# Shaping a minibinder against a Dyella universal stress protein

The binding site on this universal stress protein from Dyella poses a mixed chemical problem. Nonpolar side chains from helices, strands and loops lie among amides and exposed backbone, so a binder must cover the greasy surface without stranding polar groups away from hydrogen-bond partners.

The target sequence, possibly one domain of the protein, is: MFKRILLPTDGSELSLRAVDIGIQLAKQLGAEVFAFHAMEPFETVPYFTEMMIFPEDAYEREVNERAQYYLEEIKQRADAAKVPWNGRHEYAHRPYEAIMNIAHEQKCDLIVMGSHGRKGIDKLLLGSQTNKLLLSTDIPVLVCQ

The starting 92-residue minibinder is: HKIYRLVMTIVLVKEVDPNELELTTVDVDQVVEVEDDEDPDEPKVIPVDVVLEDGTTLTVFLDNDSAVGIGTDPDGNPVAAIYLDFTLVDLN

Folding the sequences together gives this model.
Amino acid sequence: MFKRILLPTDGSELSLRAVDIGIQLAKQLGAEVFAFHAMEPFETVPYFTEMMIFPEDAYEREVNERAQYYLEEIKQRADAAKVPWNGRHEYAHRPYEAIMNIAHEQKCDLIVMGSHGRKGIDKLLLGSQTNKLLLSTDIPVLVCQ
Amino acid sequence: HKIYRLVMTIVLVKEVDPNELELTTVDVDQVVEVEDDEDPDEPKVIPVDVVLEDGTTLTVFLDNDSAVGIGTDPDGNPVAAIYLDFTLVDLN
């Protein structure tokens, strides 16, 4: 049925639960998984001329190391389930747009994600990124509560 | 508002334990009412409530090209739905 499942993560507990569900689904269907993390670009960090903690290259190193850590956690889960895995991280101003583009580029036929991101204000409603993704994509989406 | 016949095939996904998902294919054929609001400045996903034969309740979020369902089975356990196809038949 599904052959390649996109697993976006922002490192939150809800995104990791969606990753676990997505990996288990891939195992049961004989599918592969593609993990993805969107990194926040440096220019979106609050500008404090007197309070800037480190330069832009230090920020980029820290964010890339964190992204690699998130993807490694997914890799370990996929390996334990014997599910083929790949992963990528990239900068994105709009995570939903990057998710859509990666899904098409990697020929994913299902996206598995949480109902909301790090700001889980209302668990009964879809988060803004999930809503925007649904308006933008023709790929089926499984939303985990 | 407008009235449609919603015809779709969905896969219900239910977590029975951390290492097992129960997948069930279900056909839905129901009459739904959709508010005919024309706000071109704020396109949005339209929620529609669906009750399945076994008592499972779903909120199905629709647009022209996709749908996703979130709901609860009769025992209160969370379920999610992946659409395989859907059709809205105009009944107005």
């Amino acid at each position: 049925m599904f052959k390649r499942i996109l697993l976006p993560t922002d490192g939150s507990e809800l995104s990791l639960r969606a990753v676990d569900i997505g990996i288990q689904l891939a195992k049961q269907l004989g599918a592969e998984v593609f993990a993805f993390h969107a990194m926040e670009p440096f220019e979106t960090v609050p500008y404090f001329t007197e309070m800037m903690i480190f330069p832009e290259d230090a920020y980029e190193r820290e964010v890339n190391e964190r992204a690699q850590y998130y993807l490694e956690e997914i890799k370990q889960r996929a390996d334990a389930a014997k599910v083929p895995w790949n992963g990528r991280h990239e900068y994105a101003h709009r995570p939903y747009e990057a998710i859509m583009n990666i899904a098409h580029e990697q020929k994913c036929d299902l996206i598995v994600m949480g109902s909301h991101g790090r700001k889980g204000i209302d668990k009964l409603l879809l988060g803004s990124q999930t809503n925007k993704l649904l308006l933008s994509t023709d790929i089926p989406v499984l939303v985990c509560q | 508002h407008k009235i449609y016949r919603l015809v779709m095939t969905i896969v219900l996904v239910k977590e029975v334990d951390p290492n097992e998902l129960e997948l069930t294919t279900v056909d839905v054929d129901q009459v739904v009412e959709v508010e005919d609001d024309e706000d071109p400045d704020e396109p949005k996903v339209i929620p529609v409530d669906v009750v399945l034969e076994d008592g499972t309740t779903l909120t199905v979020f629709l647009d022209n090209d996709s749908a996703v369902g979130i709901g609860t089975d009769p025992d209160g356990n969370p379920v999610a739905a992946i659409y395989l196809d859907f059709t809205l038949v105009d009944l107005n």

All structures are modelled, and the effect of each change is inferred from prediction rather than measured. Each trial modifies the incumbent, the best design so far, and is compared with it. Changed positions always belong to the binder.

## 1. Position 70

The first change is I to K at position 70, in the fifth strand, where isoleucine lies against target V143 and Q145. It is predicted to destabilize the complex severely, and the starting design remains the incumbent. No reliable binding arrangement emerges, plausibly because lysine brings a charge onto a surface suited to hydrocarbon.

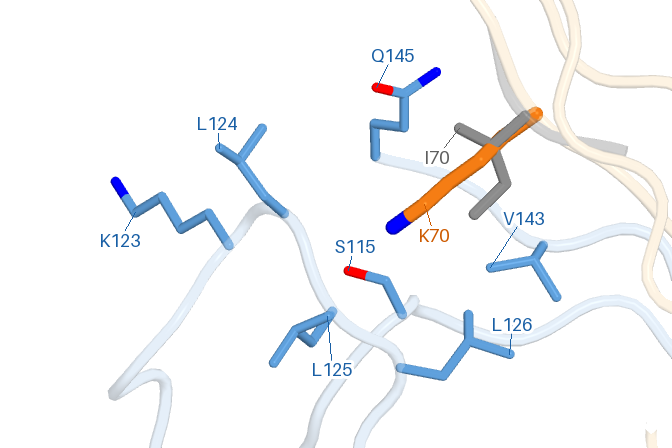
I to K at position 70, overlaid on the earlier pose, with the old side chain gray, the new orange, and target residues including L126, V143 and Q145 blue. The close-ups each come from a single predicted structure, whose polar contacts are dashed; a bond that most other predictions lack is treated as absent in the text.

## 2. Positions 13, 66 and 78

This trial combines V to Y at position 13, S to F at position 66 and P to L at position 78. The valine contacts target L142, the serine hydrogen-bonds to the backbone of target L134, and the proline grazes target Q145. The variant is expected to be a much weaker binder and is dropped. Its placement is uncertain; three larger side chains may crowd the interface, but none can be blamed individually.

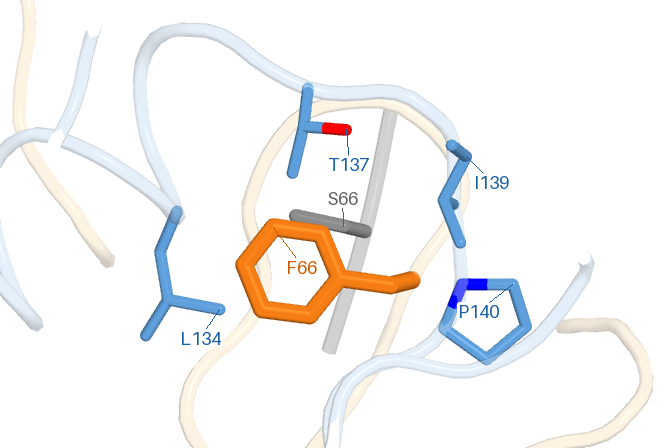
S to F at position 66, overlaid on the earlier pose, near target L134, T137, I139 and P140.

## 3. Position 65

D to N at position 65 alters a loop residue with no consistent target contact. The change is predicted to be beneficial and is carried forward. Asparagine lightly touches target T137 and D138, suggesting that removing a negative charge lets the loop approach the target's aspartate with less repulsion.

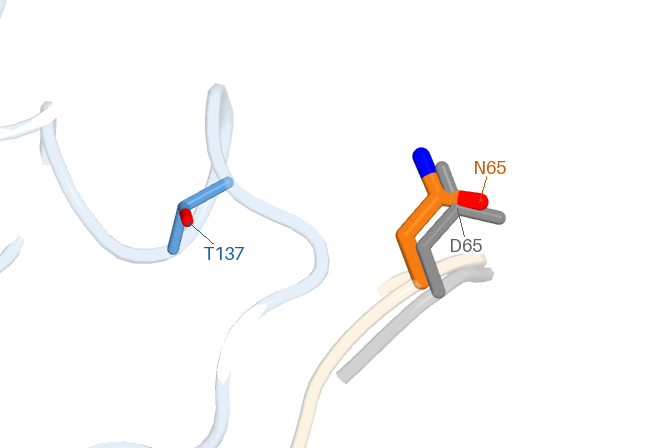
D to N at position 65, beside target T137.

## 4. Position 68

V to A at position 68 trims a fifth-strand side chain that contacts target L134, V141 and V143. This is predicted to stabilize the complex, and the variant becomes the incumbent. Of those partners alanine keeps only L134, but binder P43 and V45 gain backbone hydrogen bonds to target N131. The smaller residue may let the binder settle more comfortably against that helix.

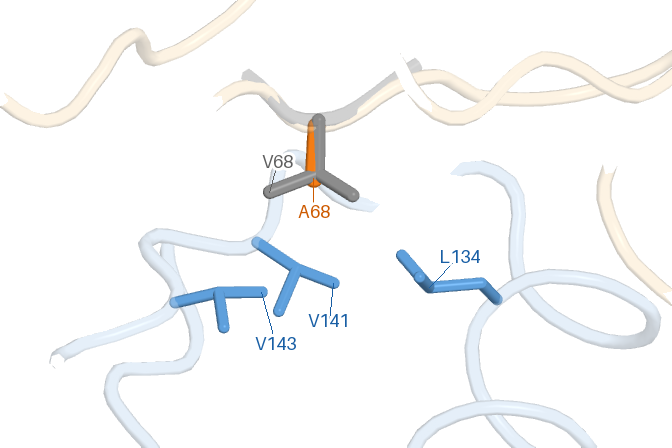
V to A at position 68, with target L134, V141 and V143.

## 5. Position 80

In the sixth strand, A to L at position 80 enlarges a residue resting on target L142. The prediction is strongly deleterious, so alanine stays. The complex can no longer be modelled with confidence. Since both residues are nonpolar, a lack of room is the likely cause.

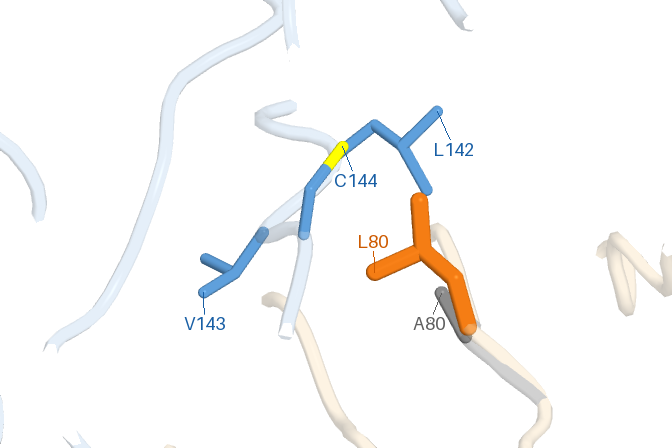
A to L at position 80, overlaid on the earlier pose, near target L142, V143 and C144.

## 6. Position 82

I to L at position 82 reshapes a sixth-strand side chain nestled against target F2, L110 and L142. The change is predicted to be neutral and is not kept. Leucine retains target F2 and L110 while exchanging L142 for P140, so this hydrophobic patch appears to tolerate different branching.

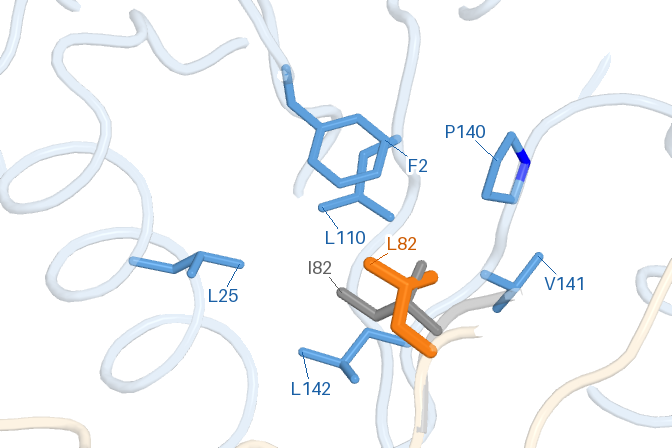
I to L at position 82, among target F2, L110, P140 and L142.

## 7. Position 66

S to F at position 66 now appears alone, replacing the loop serine that hydrogen-bonds to the backbone of target L134. A weaker binder is expected, and the incumbent stands. Phenylalanine finds no lasting contact, probably being too bulky for a place where a small hydroxyl can reach the backbone. The penalty is milder than in trial 2, although the background also differs.

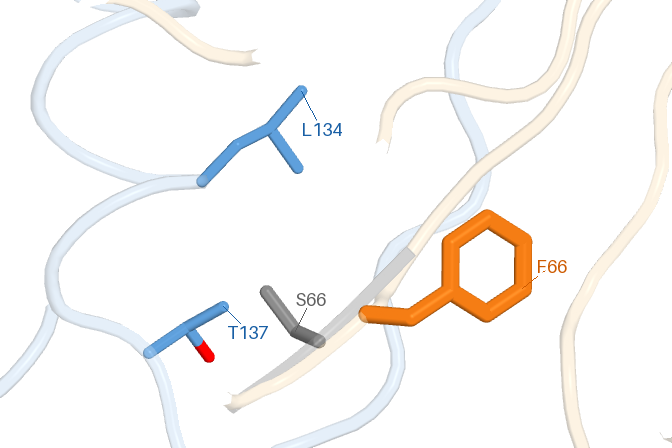
S to F at position 66, near target L134 and T137.

## 8. Positions 7 and 63

V to K at position 7 accompanies D to G at position 63. The first-strand valine makes no regular target contact, while the loop aspartate lies against target L135. Together they are predicted to stabilize the complex, and both are retained.

Lysine likewise stays off the target, and glycine only brushes target L134 and L135, but binder N64 now hydrogen-bonds to the backbone of both. Binder V45 gains packing against target N131, while the hydrogen bonds from binder P43 and V45 to that residue, and from binder S66 to target L134, disappear. Glycine may free the loop and remove a charge from beside a leucine, though neither change is isolated.

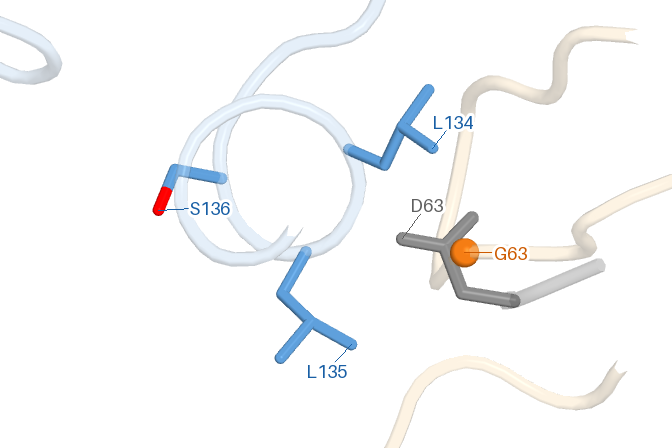
D to G at position 63, with target L134, L135 and S136.

## 9. Positions 15, 45 and 83

The changes are E to K at position 15, V to S at position 45 and Y to V at position 83. The glutamate skims target I21, and the loop valine contacts target N131, L134 and L135. The tyrosine rests on target P140 and hydrogen-bonds to the backbone of target D138.

This variant is expected to be a stronger binder and becomes the incumbent. Serine hydrogen-bonds to target N131 through both backbone and side chain, lysine has no persistent partner, and the new valine just reaches target P140. Binder N64 loses its backbone bond to target L134. Pairing a hydroxyl with an amide could help, but the gain belongs to the three changes jointly.

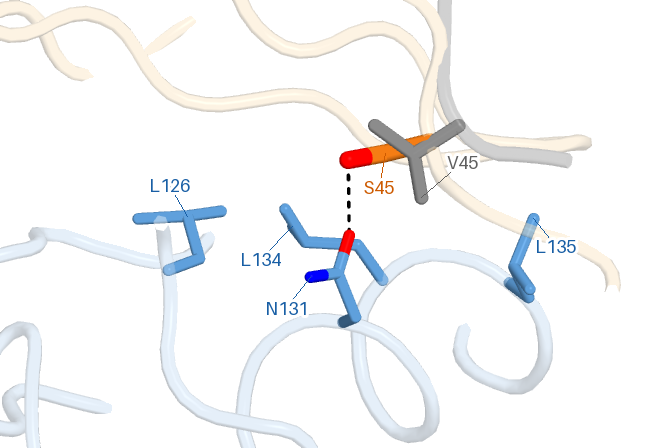
V to S at position 45, with target L126, N131, L134 and L135.

## 10. Positions 66, 67 and 82

Here S to V at position 66 joins A to L at position 67 and I to K at position 82. The serine now contacts target T137 and D138 and hydrogen-bonds to the backbone of target I139. The alanine grazes target L134 and V141, and the isoleucine covers target F2, L110 and L142.

A large destabilization is predicted, and the set is discarded. No dependable pose results. Burying lysine in a hydrophobic patch is a plausible cause, though the lost hydroxyl and bulkier leucine may contribute.

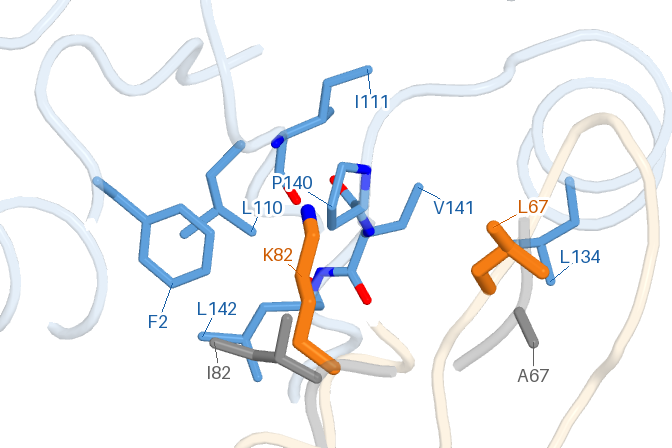
I to K at position 82 and A to L at position 67, overlaid on the earlier pose, near target F2, L110, L134, V141 and L142.

## 11. Positions 44 and 67

K to Y at position 44 is paired with A to V at position 67. Both original residues make glancing contacts, lysine with target N131 and L135, alanine with target L134 and V141. The pair is predicted to be deleterious and is rejected. Those light contacts persist, and binder F61, N64 and S66 even gain interactions with target L125, L135 and T137, respectively. The contacts do not explain the decline.

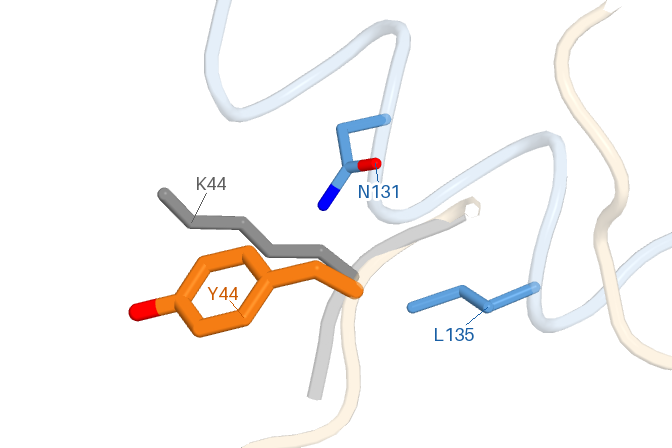
K to Y at position 44, beside target N131 and L135.

## 12. Positions 44 and 64

K to Y at position 44 returns with N to L at position 64. The lysine brushes target N131 and L135, and the asparagine hydrogen-bonds to the latter's backbone. Predicted stability is essentially unchanged, leaving the incumbent in place. Tyrosine leans on target N131, while leucine loses the hydrogen bond and skims target L134 and L135. This casts suspicion on the valine in trial 11, although the present changes could offset each other.

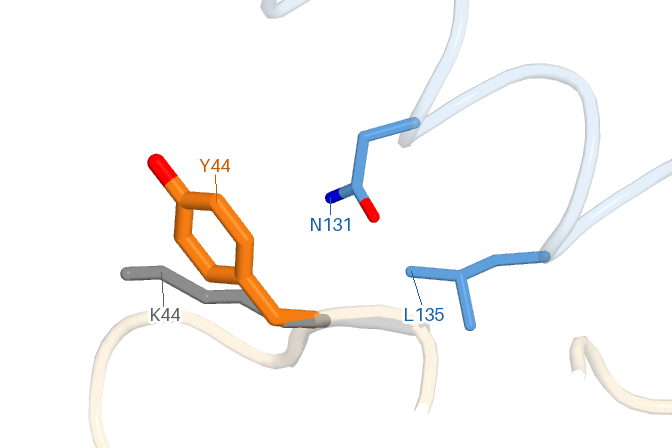
K to Y at position 44, with target N131 and L135.

## 13. Positions 61, 78 and 82

This trial makes F to M at position 61, P to I at position 78 and I to V at position 82. The phenylalanine contacts target L126, the proline grazes target Q145, and the isoleucine meets target F2, L110 and L142. The combination is predicted to be neutral and is not adopted. All these contacts survive, and methionine adds target L124, consistent with one nonpolar side chain standing in for another.

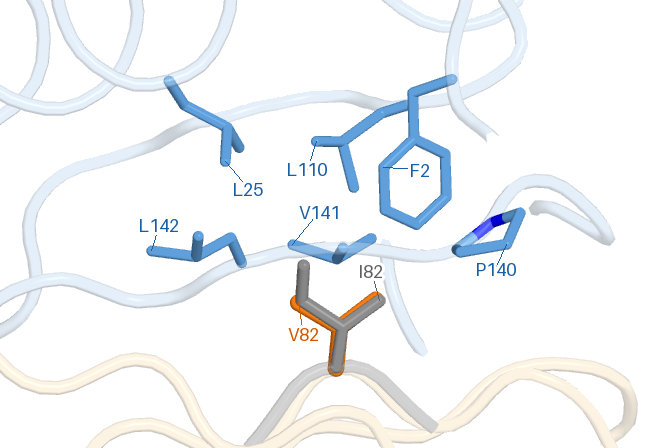
I to V at position 82, among target F2, L110 and L142.

## 14. Position 61

F to E at position 61 replaces a fourth-strand aromatic ring lying against target L126. The variant is expected to bind about as well as the incumbent, which is kept. Glutamate maintains that contact, binder L21 reaches target I21, and binder N64 gains interactions with target L134 and L135. The position may be exposed enough for the carboxylate to stay solvated.

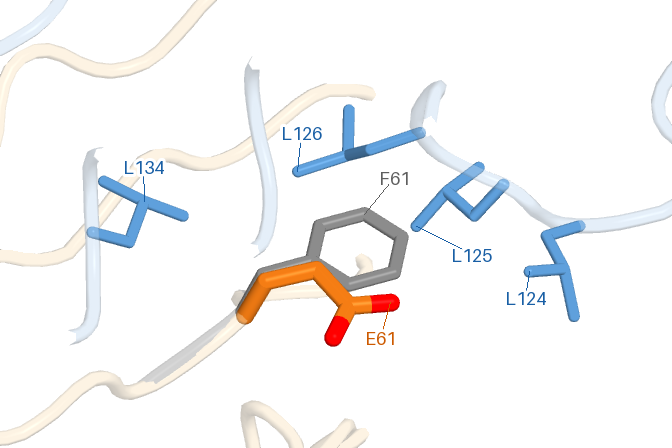
F to E at position 61, near target L124, L125, L126 and L134.

## 15. Positions 45 and 65

S to V at position 45 removes the serine hydrogen-bonded to target N131, and N to H at position 65 replaces the asparagine touching target D138. No appreciable effect on stability is predicted, and neither is retained. Valine contacts target N131, L134 and L135, and histidine stays against target D138. Binder N64 gains interactions with target L134 and L135, while binder A68 loses target L134. Packing may compensate for the lost hydrogen bonds, which cautions against crediting serine alone in trial 9.

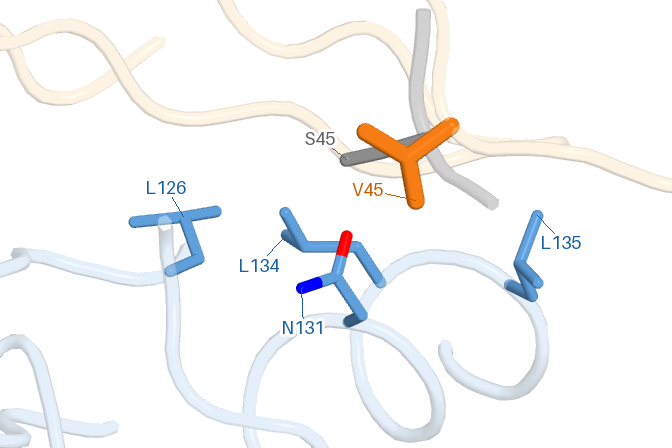
S to V at position 45, with target L126, N131, L134 and L135.

## 16. Position 19

N to R at position 19 alters a loop residue whose backbone hydrogen-bonds to target Q24. The prediction is neutral, and asparagine remains. Arginine preserves the bond, presumably because it needs no particular side chain; elsewhere, binder N64 gains contact with target L135.

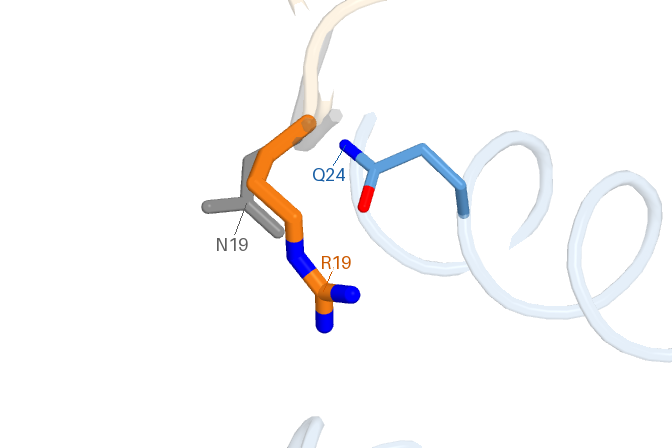
N to R at position 19, beside target Q24.

## 17. Position 64

N to V at position 64 removes the amide that hydrogen-bonds to the backbone of target L135. Neither a stronger nor a weaker binder is expected, so the incumbent holds. Valine only brushes target L134 and L135, as leucine does in trial 12, suggesting that the bond contributes little net stability.

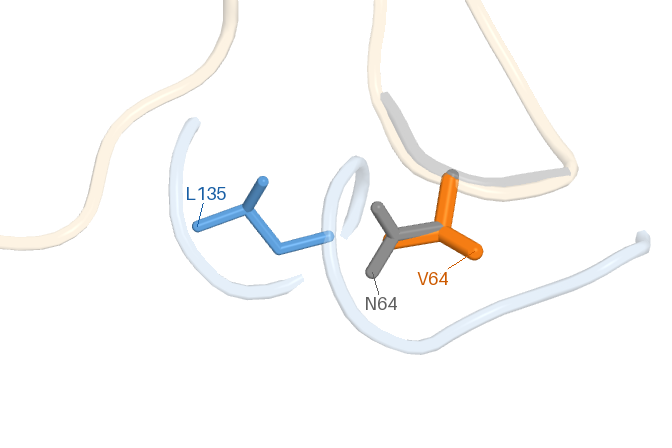
N to V at position 64, beside target L135.

## 18. Positions 20 and 44

E to H at position 20 comes with K to V at position 44. The second-strand glutamate lightly touches target Q24 and Q28, as the loop lysine does target N131 and L135. The pair is predicted to be neutral and is set aside. Both replacements keep the same marginal contacts, probably because they sit at the solvent-exposed rim.

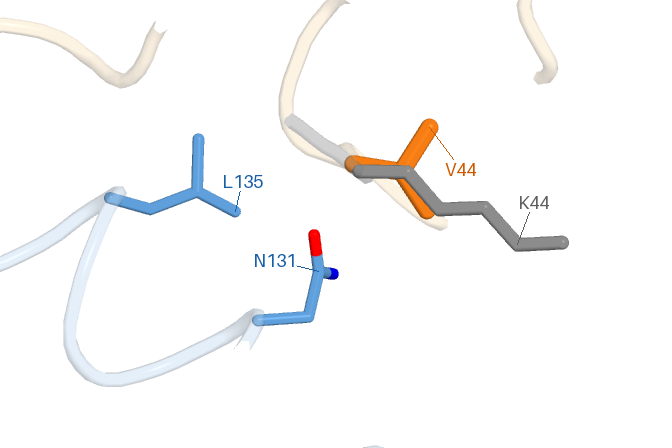
K to V at position 44, near target N131 and L135.

## The resulting design and the target's preferences

The best design overall is the variant from trial 9, expected to be a much stronger binder than the start. Its new residues are K7, K15, S45, G63, N65, A68 and V83.

Its sequence is: HKIYRLKMTIVLVKKVDPNELELTTVDVDQVVEVEDDEDPDEPKSIPVDVVLEDGTTLTVFLGNNSAAGIGTDPDGNPVAAIVLDFTLVDLN

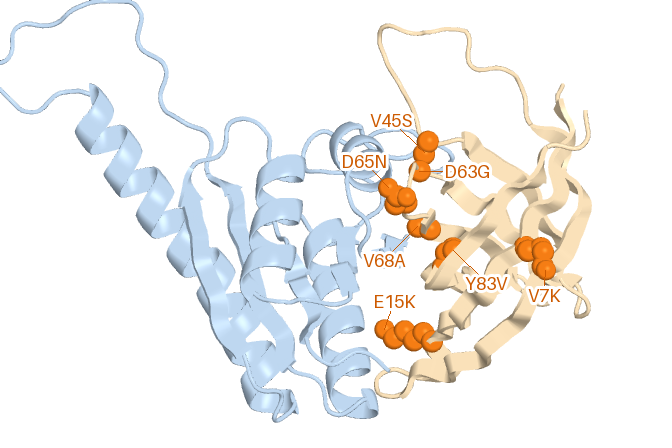
The whole final complex, with the target pale blue, the binder pale orange, and side chains that differ from the start as orange spheres.

The predictions favor a nonpolar strand face with closely fitted side chains. Binder I70 meets target V143 and Q145, and binder I82 covers target F2, L110 and L142, where leucine or valine also appears acceptable. Binder V11, V13, L21, L23 and L84 extend this face, though none is varied alone. Small residues are preferred nearby: alanine at binder positions 68 and 80, and probably 67.

In the binder's loops, the predictions favor serine over phenylalanine at position 66 and an uncharged residue at position 65, beside target D138. Glycine at position 63 and serine at position 45 belong to beneficial combinations, without individual proof. Binder N19, L21 and G71 supply backbone hydrogen bonds to target glutamines, while binder positions 19, 20, 44, 61 and 64 appear permissive in side chain. The changes the predictions most clearly disfavor are lysine at position 70, possibly also at 82, and added bulk at positions 66 and 80.